# Mutating a helical minibinder against a Thioalkalivibrio solute-binding protein

A tryptophan in a loop marked one end of the site on this target, a solute-binding protein family 3/N-terminal domain-containing protein from Thioalkalivibrio. Beside it lay a helix and a short stretch of strand, which the 92-residue starting binder faced mainly with its first two helices. All structures and binding effects described here were inferred by computation, not observed in experiments.

Target sequence: MLGRLLAGIAVLGMLSVPTVADEREAFHIAGDQDEAPYGYINRDGRFVGHYVQLMQEAFAHLWVPLRHEPYEWEEAQRLVKEGKADAIITTMTPEREEYLIASEVALAEPEWVAFVREDHPERDVLLAKERLEDFAGYRVLDYAGNGWGKANLEGLDVQREGTLSENLRRLAAGEGDVLINMSEVTEHTIRELKRAYPDEANALDRLVASSNVLDVTSMRLLVRKDSPHVHLVPRIDKVLRELGI

Starting binder: DAEERFEKFLRKLRRLERALQEGIRAIADDGDGDDRDDEKEEFLAMARKTLEQLFDNYMSEAGDDFDEDLAREARREVDNAFRRLRRLARAL

Computed backbone of the complex, before any changes:
């Protein structure tokens, strides 16, 4: 039994007890439950999204048991840092690099784009901007706690408060000039807002996304360096490349 | 387009089923008869959860353009895929 759960052909000949953990213990990804459409709890209470499906498919090809479970983001980070989970999915930072290694294949490269009201007097000027500093002189809406925004919107006139949802409703109602965020997360949020606030749906439909990409972040599988599963990272990368990620 | 999403779902399902079949064959080929049945059952339980996750993702992507007939067909295709995996495990 114990040798049968060694994933793939590459682990042949591993007889000793230390590799038994790979055979029996699931690879544990502590997932962010609040990042629709990448990973989130849907209206039926199920953990779904792009990362969840992608990891599920990759690990089926590896024949390695997978626990991909939802947490509040702070808790997910704590679990991996404390050795209670094997991995998280996020961008690499110098602090994380001290105890995590990243997959070579990015799981997603979310694009950050500008959102503007269709009827804004300078709509075409705002949508044509190609760099973050080009928004100087405009009121930029951003949600509280957006780390990307704090790092990348410095020097702009930023109204930083509330949630993404609240800021999209403000923008649609005529506040501010522009909101800059991950394209897919923002589009998903607009769809949910129209469902939750039918009276605002026409205003929300007037929000237009720029086709100009202002930034791209690289979301990777970050695996704890001392995980008993860390040797799987090259194999995970191989499968991800074969899936055409 | 609801039909395009369904066709993408079917392609993912078929690919996933093939990968799971190879896993069952690998367990059968390792040749420890007594433990083999237990490993197959553990693998089938994982396979069931994996197939249900694919279904849950498909249903969540449907949003407001939900198509009841395609949803029933997706449910049926997942159930059939799992039944085929279970038959393979019994046969090997």
């Amino acid at each position: 039994m114990l040798g049968r759960l060694l994933a793939g052909i590459a682990v042949l000949g591993m007889l000793s007890v230390p590799t038994v953990a790979d055979e029996r213990e699931a690879f544990h990804i502590a997932g962010d439950q609040d990042e629709a459409p990448y990973g989130y709890i849907n209206r039926d209470g199920r953990f779904v999204g792009h990362y969840v499906q992608l990891m599920q498919e990759a690990f089926a090809h590896l024949w390695v048991p997978l626990r991909h479970e939802p947490y509040e983001w702070e808790e997910a980070q704590r679990l991996v840092k404390e050795g209670k989970a094997d991995a998280i999915i996020t961008t690499m930072t110098p602090e994380r690099e001290e105890y995590l290694i990243a997959s070579e294949v990015a799981l997603a490269e979310p694009e950050w784009v500008a959102f503007v009201r269709e009827d804004h007097p300078e709509r075409d000027v705002l949508l044509a901007k190609e760099r973050l500093e080009d928004f100087a002189g405009y009121r930029v809406l951003d949600y509280a706690g957006n780390g990307w925004g704090k790092a990348n919107l410095e020097g702009l006139d930023v109204q930083r408060e509330g949630t993404l949802s609240e800021n999209l409703r403000r923008l649609a109602a005529g506040e501010g000039d522009v909101l800059i965020n991950m394209s897919e997360v923002t589009e998903h949020t607009i769809r949910e807002l129209k469902r939750a606030y039918p009276d605002e749906a026409n205003a929300l439909d007037r929000l237009v996304a720029s086709s100009n990409v202002l930034d791209v972040t690289s979301m990777r599988l970050l695996v704890r360096k001392d995980s008993p599963h860390v040797h799987l990272v090259p194999r995970i990368d191989k499968v991800l490349r074969e899936l055409g990620i | 387009d609801a039909e395009e999403r369904f066709e993408k779902f079917l392609r993912k399902l078929r690919r996933l089923e093939r990968a799971l079949q190879e896993g069952i064959r690998a367990i059968a080929d390792d040749g420890d008869g007594d433990d083999r049945d237990d490993e197959k059952e553990e693998f089938l339980a994982m396979a069931r959860k994996t197939l249900e996750q694919l279904f849950d993702n498909y249903m969540s992507e449907a949003g407001d353009d939900f198509d009841e007939d395609l949803a029933r067909e997706a449910r049926r295709e997942v159930d059939n895929a799992f039944r085929r995996l279970r038959r393979l495990a019994r046969a090997l």

Each variant was made from the working design, the best so far, and compared with it. All mutations were in the binder.

1. In p.Leu16Met/p.Phe43Ile, the original leucine on helix 1 only grazed target Glu57 and Ala60, while the phenylalanine on helix 2 rested against target Trp63. The variant came out ahead in the prediction and became the working design. Met16 lay against target Glu57, and Ile43 kept the tryptophan contact. The binder shifted, bringing its Leu20 and Met46 onto Trp63 and its Ala26 away. A better nonpolar fit around the ring may explain the gain, though neither mutation was tried alone.

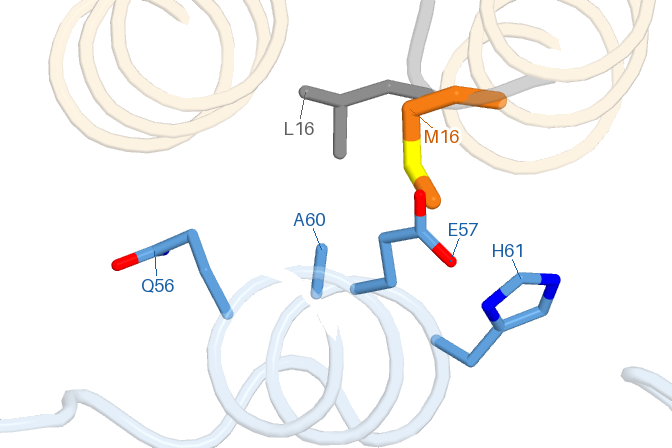
The p.Leu16Met site with target Gln56, Glu57, Ala60 and His61; close-ups show old side chains in gray, new ones in orange and target residues in blue. The close-ups each come from a single predicted structure, whose polar contacts are dashed; the description keeps to bonds found in a majority of the models.

2. The pair p.Leu54Lys/p.Asp56Ser replaced a leucine touching target Gln53 and an aspartate salt-bridged to target Arg46. It was predicted to weaken binding greatly, and the model could not place the binder reliably. Serine cannot supply the charge pairing, and lysine puts a charge at a formerly nonpolar contact, so either could have been responsible.

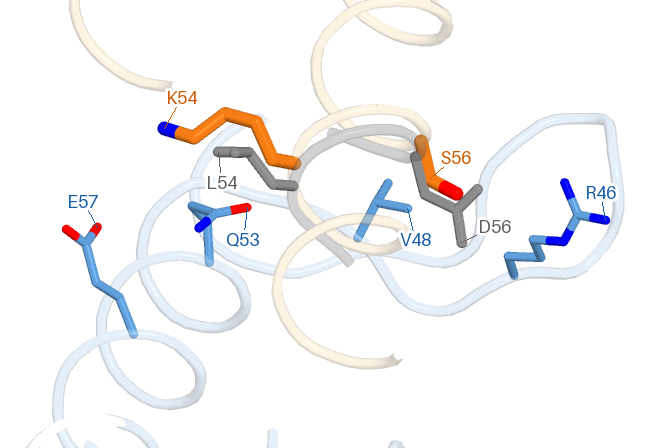
The p.Leu54Lys/p.Asp56Ser sites with target Arg46, Val48, Gln53 and Glu57.

3. Binder Gln53 hydrogen-bonded to the backbone of target Phe47 and lay against target Val52 and Gln56. In p.Gln53Tyr/p.Asp56Trp it was replaced along with the partner of target Arg46. The change was computed to be highly unfavorable, with no dependable bound arrangement. Two large rings probably could not reproduce the close polar pairings along the target strand.

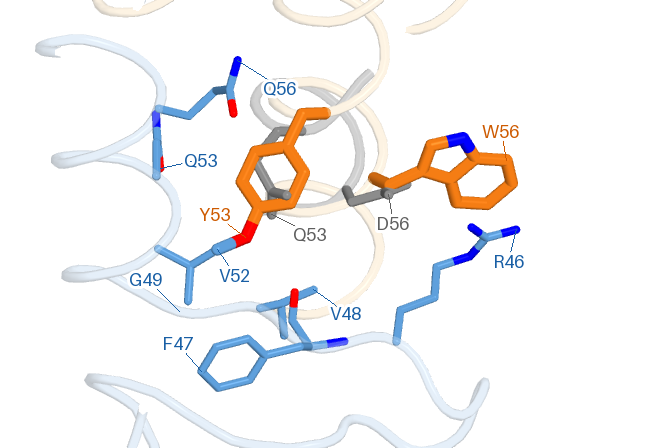
The p.Gln53Tyr/p.Asp56Trp sites with target Arg46, Phe47, Val52 and Gln56.

4. With p.Asp30Lys/p.Asp64Ser, one aspartate had no lasting target contact, and the other, in a loop, formed a salt bridge to target Arg195. The pair was predicted to be tolerated, with essentially no change, and was not kept. Neither new residue engaged the target steadily, suggesting that this outlying bridge contributed little.

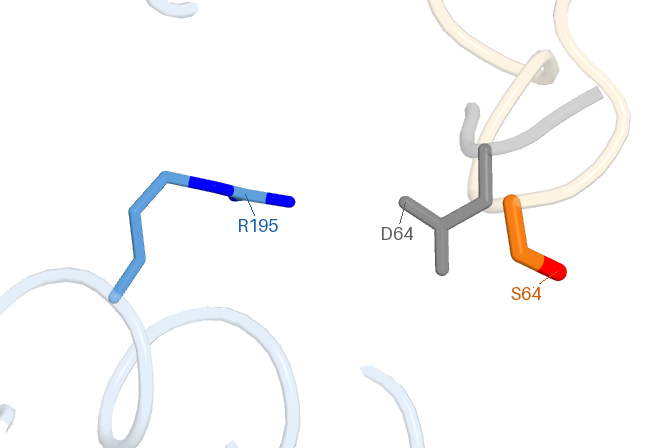
The p.Asp64Ser site with target Arg195.

5. The mutations p.Gln53Lys/p.Glu61Gln altered the glutamine bonded to the target Phe47 backbone and a glutamate without a steady partner. By the model, this variant was far less likely to bind, and its placement was uncertain. Losing the glutamine's amide was the more obvious explanation, although position 61 could have contributed.

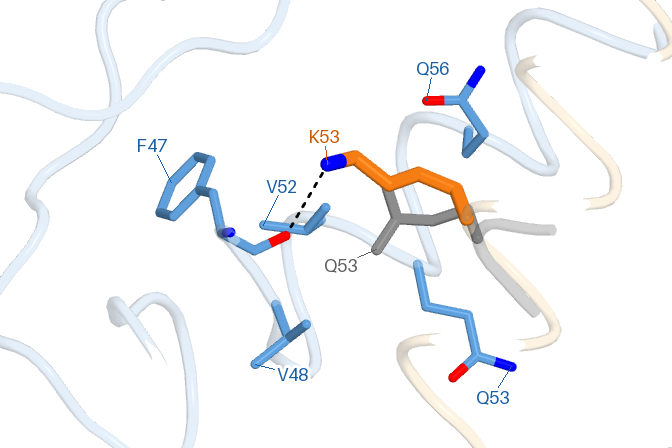
The p.Gln53Lys site with target Phe47, Val48, Val52, Gln53 and Gln56.

6. In p.Met16Leu/p.Asp56Gly, the methionine against target Glu57 reverted to leucine, and the aspartate paired with target Arg46 became glycine. The variant fell far behind in the prediction, yielding no reliable complex. Since the starting design had docked with Leu16, suspicion fell on the glycine, which removes the charge and tends to destabilize helices.

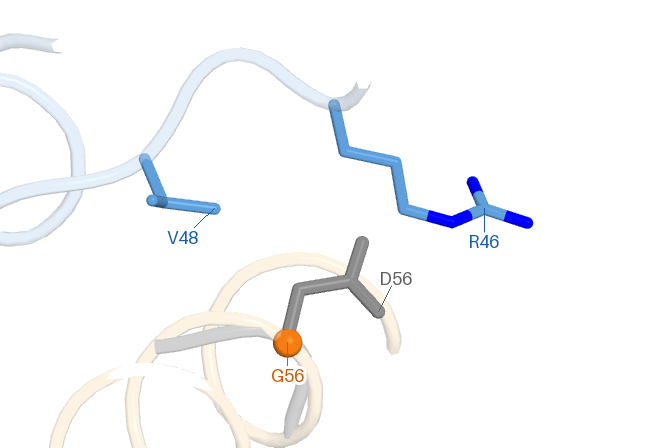
The p.Asp56Gly site with target Arg46 and Val48, the variant overlaid on the earlier design's pose.

7. Two helix 2 glutamates changed in p.Glu42Ile/p.Glu61Lys; the first brushed target Arg4, and the second had no consistent contact. The prediction was strongly unfavorable. The binder moved, with Ile42 meeting target Val20 and Lys61 finding no steady partner. These contacts did not explain so large a loss.

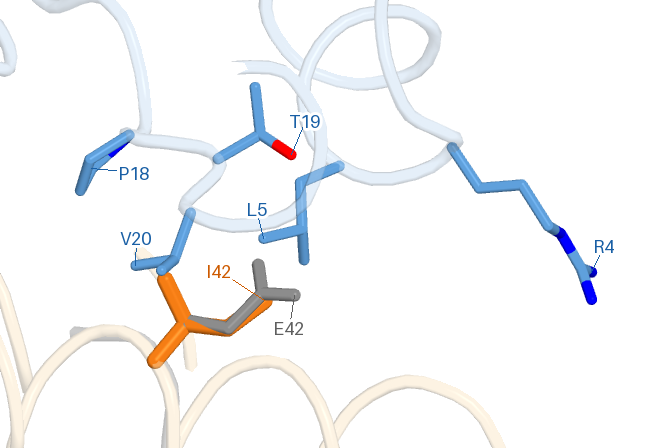
The p.Glu42Ile site with target Arg4, Leu5, Pro18, Thr19 and Val20.

8. Before p.Asp35Glu/p.Ser60Asp, binder Asp35 made no steady contact, while Ser60 hydrogen-bonded to target Asn42 and touched target Val48. The pair was predicted to strengthen binding and was carried forward. In a shifted pose, Asp60 hydrogen-bonded to both target Tyr40 and Asn42 and stayed against Val48, while Glu35 remained unengaged. A carboxylate able to accept bonds from two donors was the likelier source of the gain, though it was not isolated.

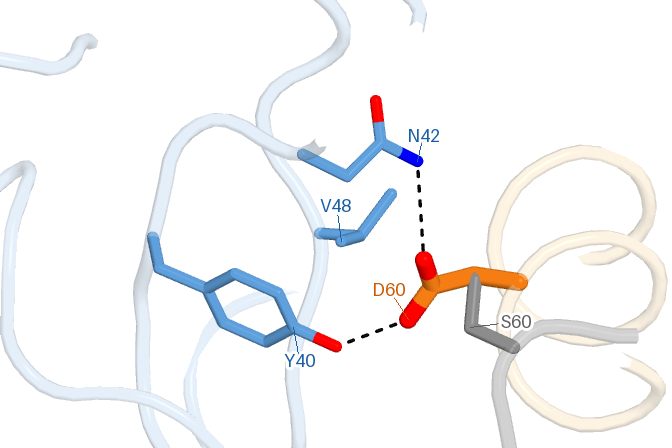
The p.Ser60Asp site with target Tyr40, Asn42 and Val48.

9. The variant p.Ala19Pro/p.Asn57Tyr changed an alanine that touched target His61 and made a backbone hydrogen bond to target Trp63. It also replaced an asparagine bonded to the target Gly49 backbone, between target Val48 and Gln53. It was predicted to be severely damaging, and no trustworthy pose emerged. Proline could have distorted helix 1, and tyrosine may have been too bulky for the asparagine's place.

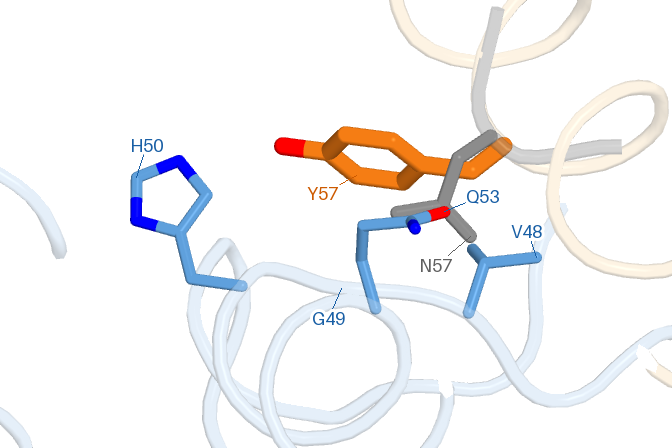
The p.Asn57Tyr site with target Val48, Gly49, His50 and Gln53.

10. In p.Thr50Gln/p.Asn57His, the outgoing residues hydrogen-bonded to target Gln56 and the target Gly49 backbone, respectively. The model rated binding much less likely and settled on no convincing arrangement. Both replacements can form hydrogen bonds, so their greater size and different geometry may have mattered more than polarity.

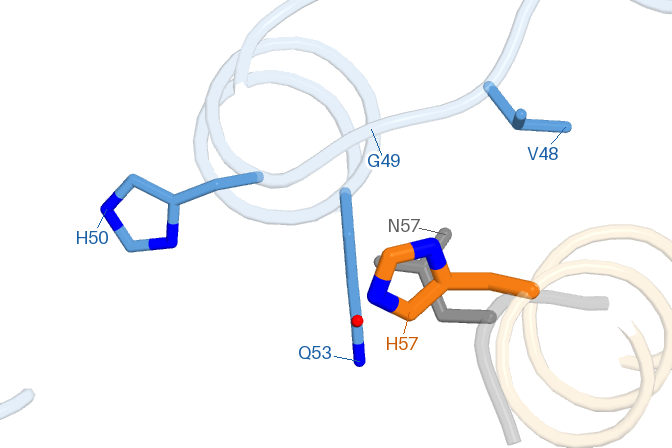
The p.Asn57His site with target Val48, Gly49, His50 and Gln53.

11. The pair p.Glu22Gln/p.Asp64Lys altered a glutamate skimming target Trp63 and the aspartate bridged to target Arg195. It came out far behind in the prediction, without a reliable pose. Serine had been tolerated at position 64, so losing the bridge seemed an insufficient explanation. Lysine may have been repelled by the target's basic residues there, or Gln22 may have been costly.

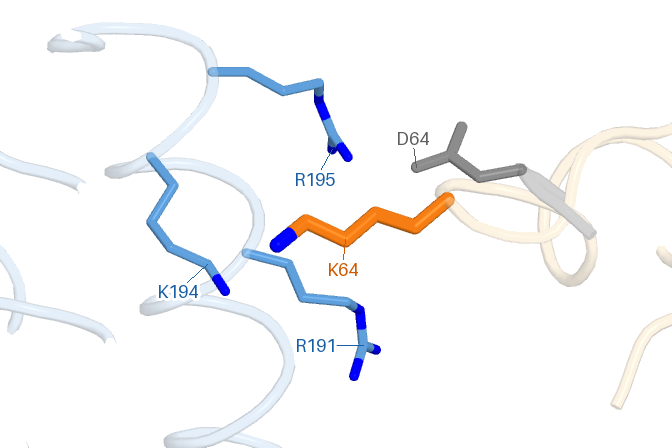
The p.Asp64Lys site with target Arg191, Lys194 and Arg195.

12. Binder Arg15 formed a salt bridge with target Glu57 and leaned on target Leu243. In p.Arg15Ala/p.Glu22Gln it changed together with the glutamate near target Trp63. Predicted binding weakened sharply. Neither new residue held a target contact, although binder Lys12 took up a bridge to Glu57 and Met16 reached target Ala60. Losing arginine's charge and reach was a plausible cause, but Gln22, shared with variant 11, could not be excluded.

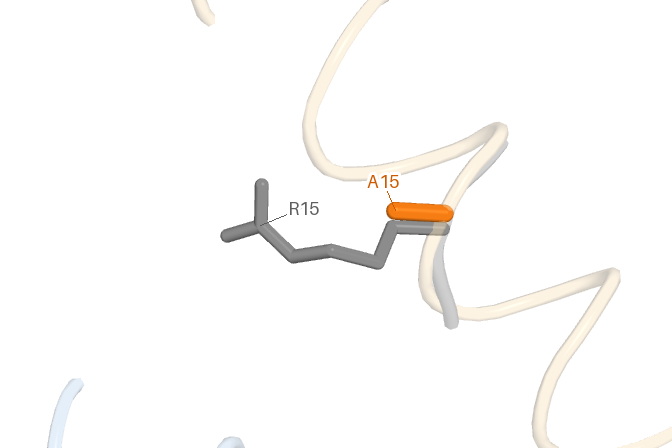
The p.Arg15Ala site, with the old binder overlaid on the new pose and no target residue near enough to draw.

13. In p.Lys12Arg/p.Gln53Phe, the lysine had touched target Gln53, and the glutamine had bonded to the target Phe47 backbone. The result was computed to be very unfavorable, leaving the binder's position unresolved. Arginine preserves the charge, whereas phenylalanine's side chain cannot make that hydrogen bond. As with tyrosine and lysine at position 53, the missing amide was the likely problem.

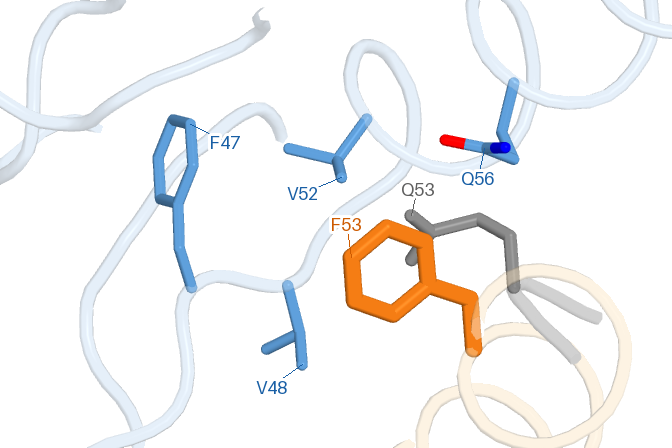
The p.Gln53Phe site with target Phe47, Val48, Val52 and Gln56.

14. The mutations p.Leu20Tyr/p.Lys49Gln replaced a leucine against target Ala60 and a lysine hydrogen-bonded to the target Leu66 backbone. They were predicted to be advantageous and entered the working design. Tyr20 spanned target Ala60 and Trp63, and Gln49 kept the backbone bond. Binder Lys12 also gained a salt bridge to target Glu57, and Ala19 met target Ala60. The broader aromatic surface may have seated helix 1 better, but the two mutations' effects were not separated.

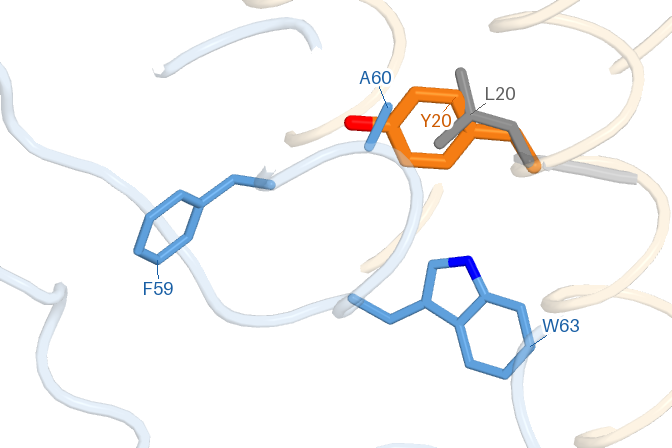
The p.Leu20Tyr site with target Phe59, Ala60 and Trp63, the old binder overlaid on the new pose.

15. Neither residue replaced in p.Asp30Ile/p.Glu42Ala had a stable target contact. Predicted binding was about the same, and the working design stood. The new residues were equally unengaged, suggesting that neither position needed an acid.

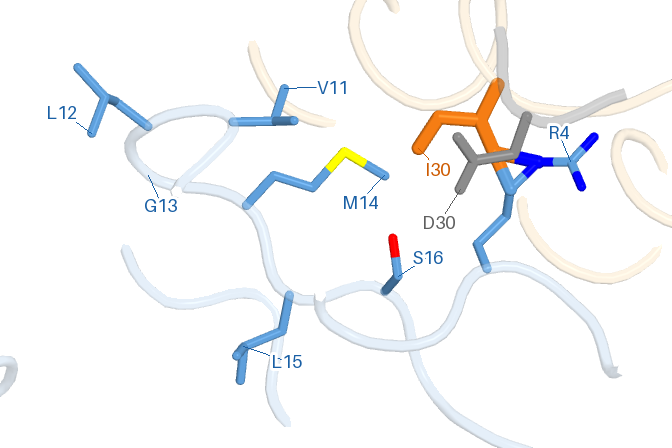
The p.Asp30Ile site with target Arg4 and the stretch from Val11 to Ser16.

The best design was variant 14, carrying p.Leu16Met/p.Leu20Tyr/p.Asp35Glu/p.Phe43Ile/p.Lys49Gln/p.Ser60Asp. It came out far ahead of the starting binder in the prediction, with a confidently modelled interface.

Final binder: DAEERFEKFLRKLRRMERAYQEGIRAIADDGDGDERDDEKEEILAMARQTLEQLFDNYMDEAGDDFDEDLAREARREVDNAFRRLRRLARAL

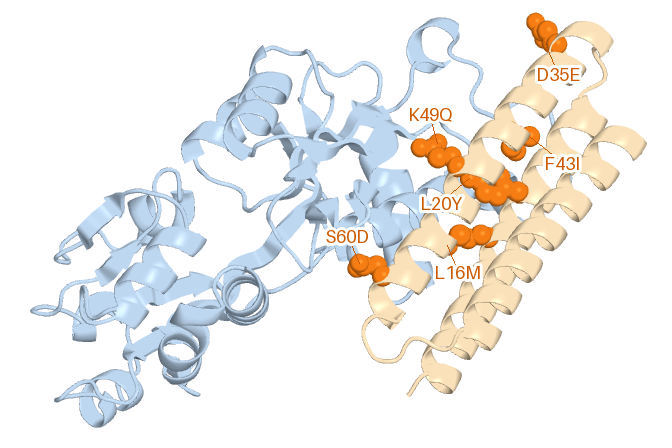
The final complex, with the target in pale blue, the binder in pale orange and side chains differing from the start as orange spheres.

The predictions favored nonpolar and aromatic cover around target Ala60 and Trp63, supplied by binder Met16, Ala19, Tyr20, Ile43 and Met46, and positive charge from binder Lys12 and Arg15 facing target Glu57. Along helix 2 they favored precisely sized polar groups: Gln49, Gln53 and Asn57 for the target backbone at Leu66, Phe47 and Gly49, Thr50 for target Gln56, Asp56 for target Arg46, and Asp60 for target Tyr40 and Asn42. Binder positions 53, 56 and 57 looked least forgiving, although every test there included a second mutation. The predictions argued against rings at those positions, proline or glycine in the contact helices, shortening Arg15, and lysine at 61 or 64, while positions 30 and 42 accepted some changes without benefit.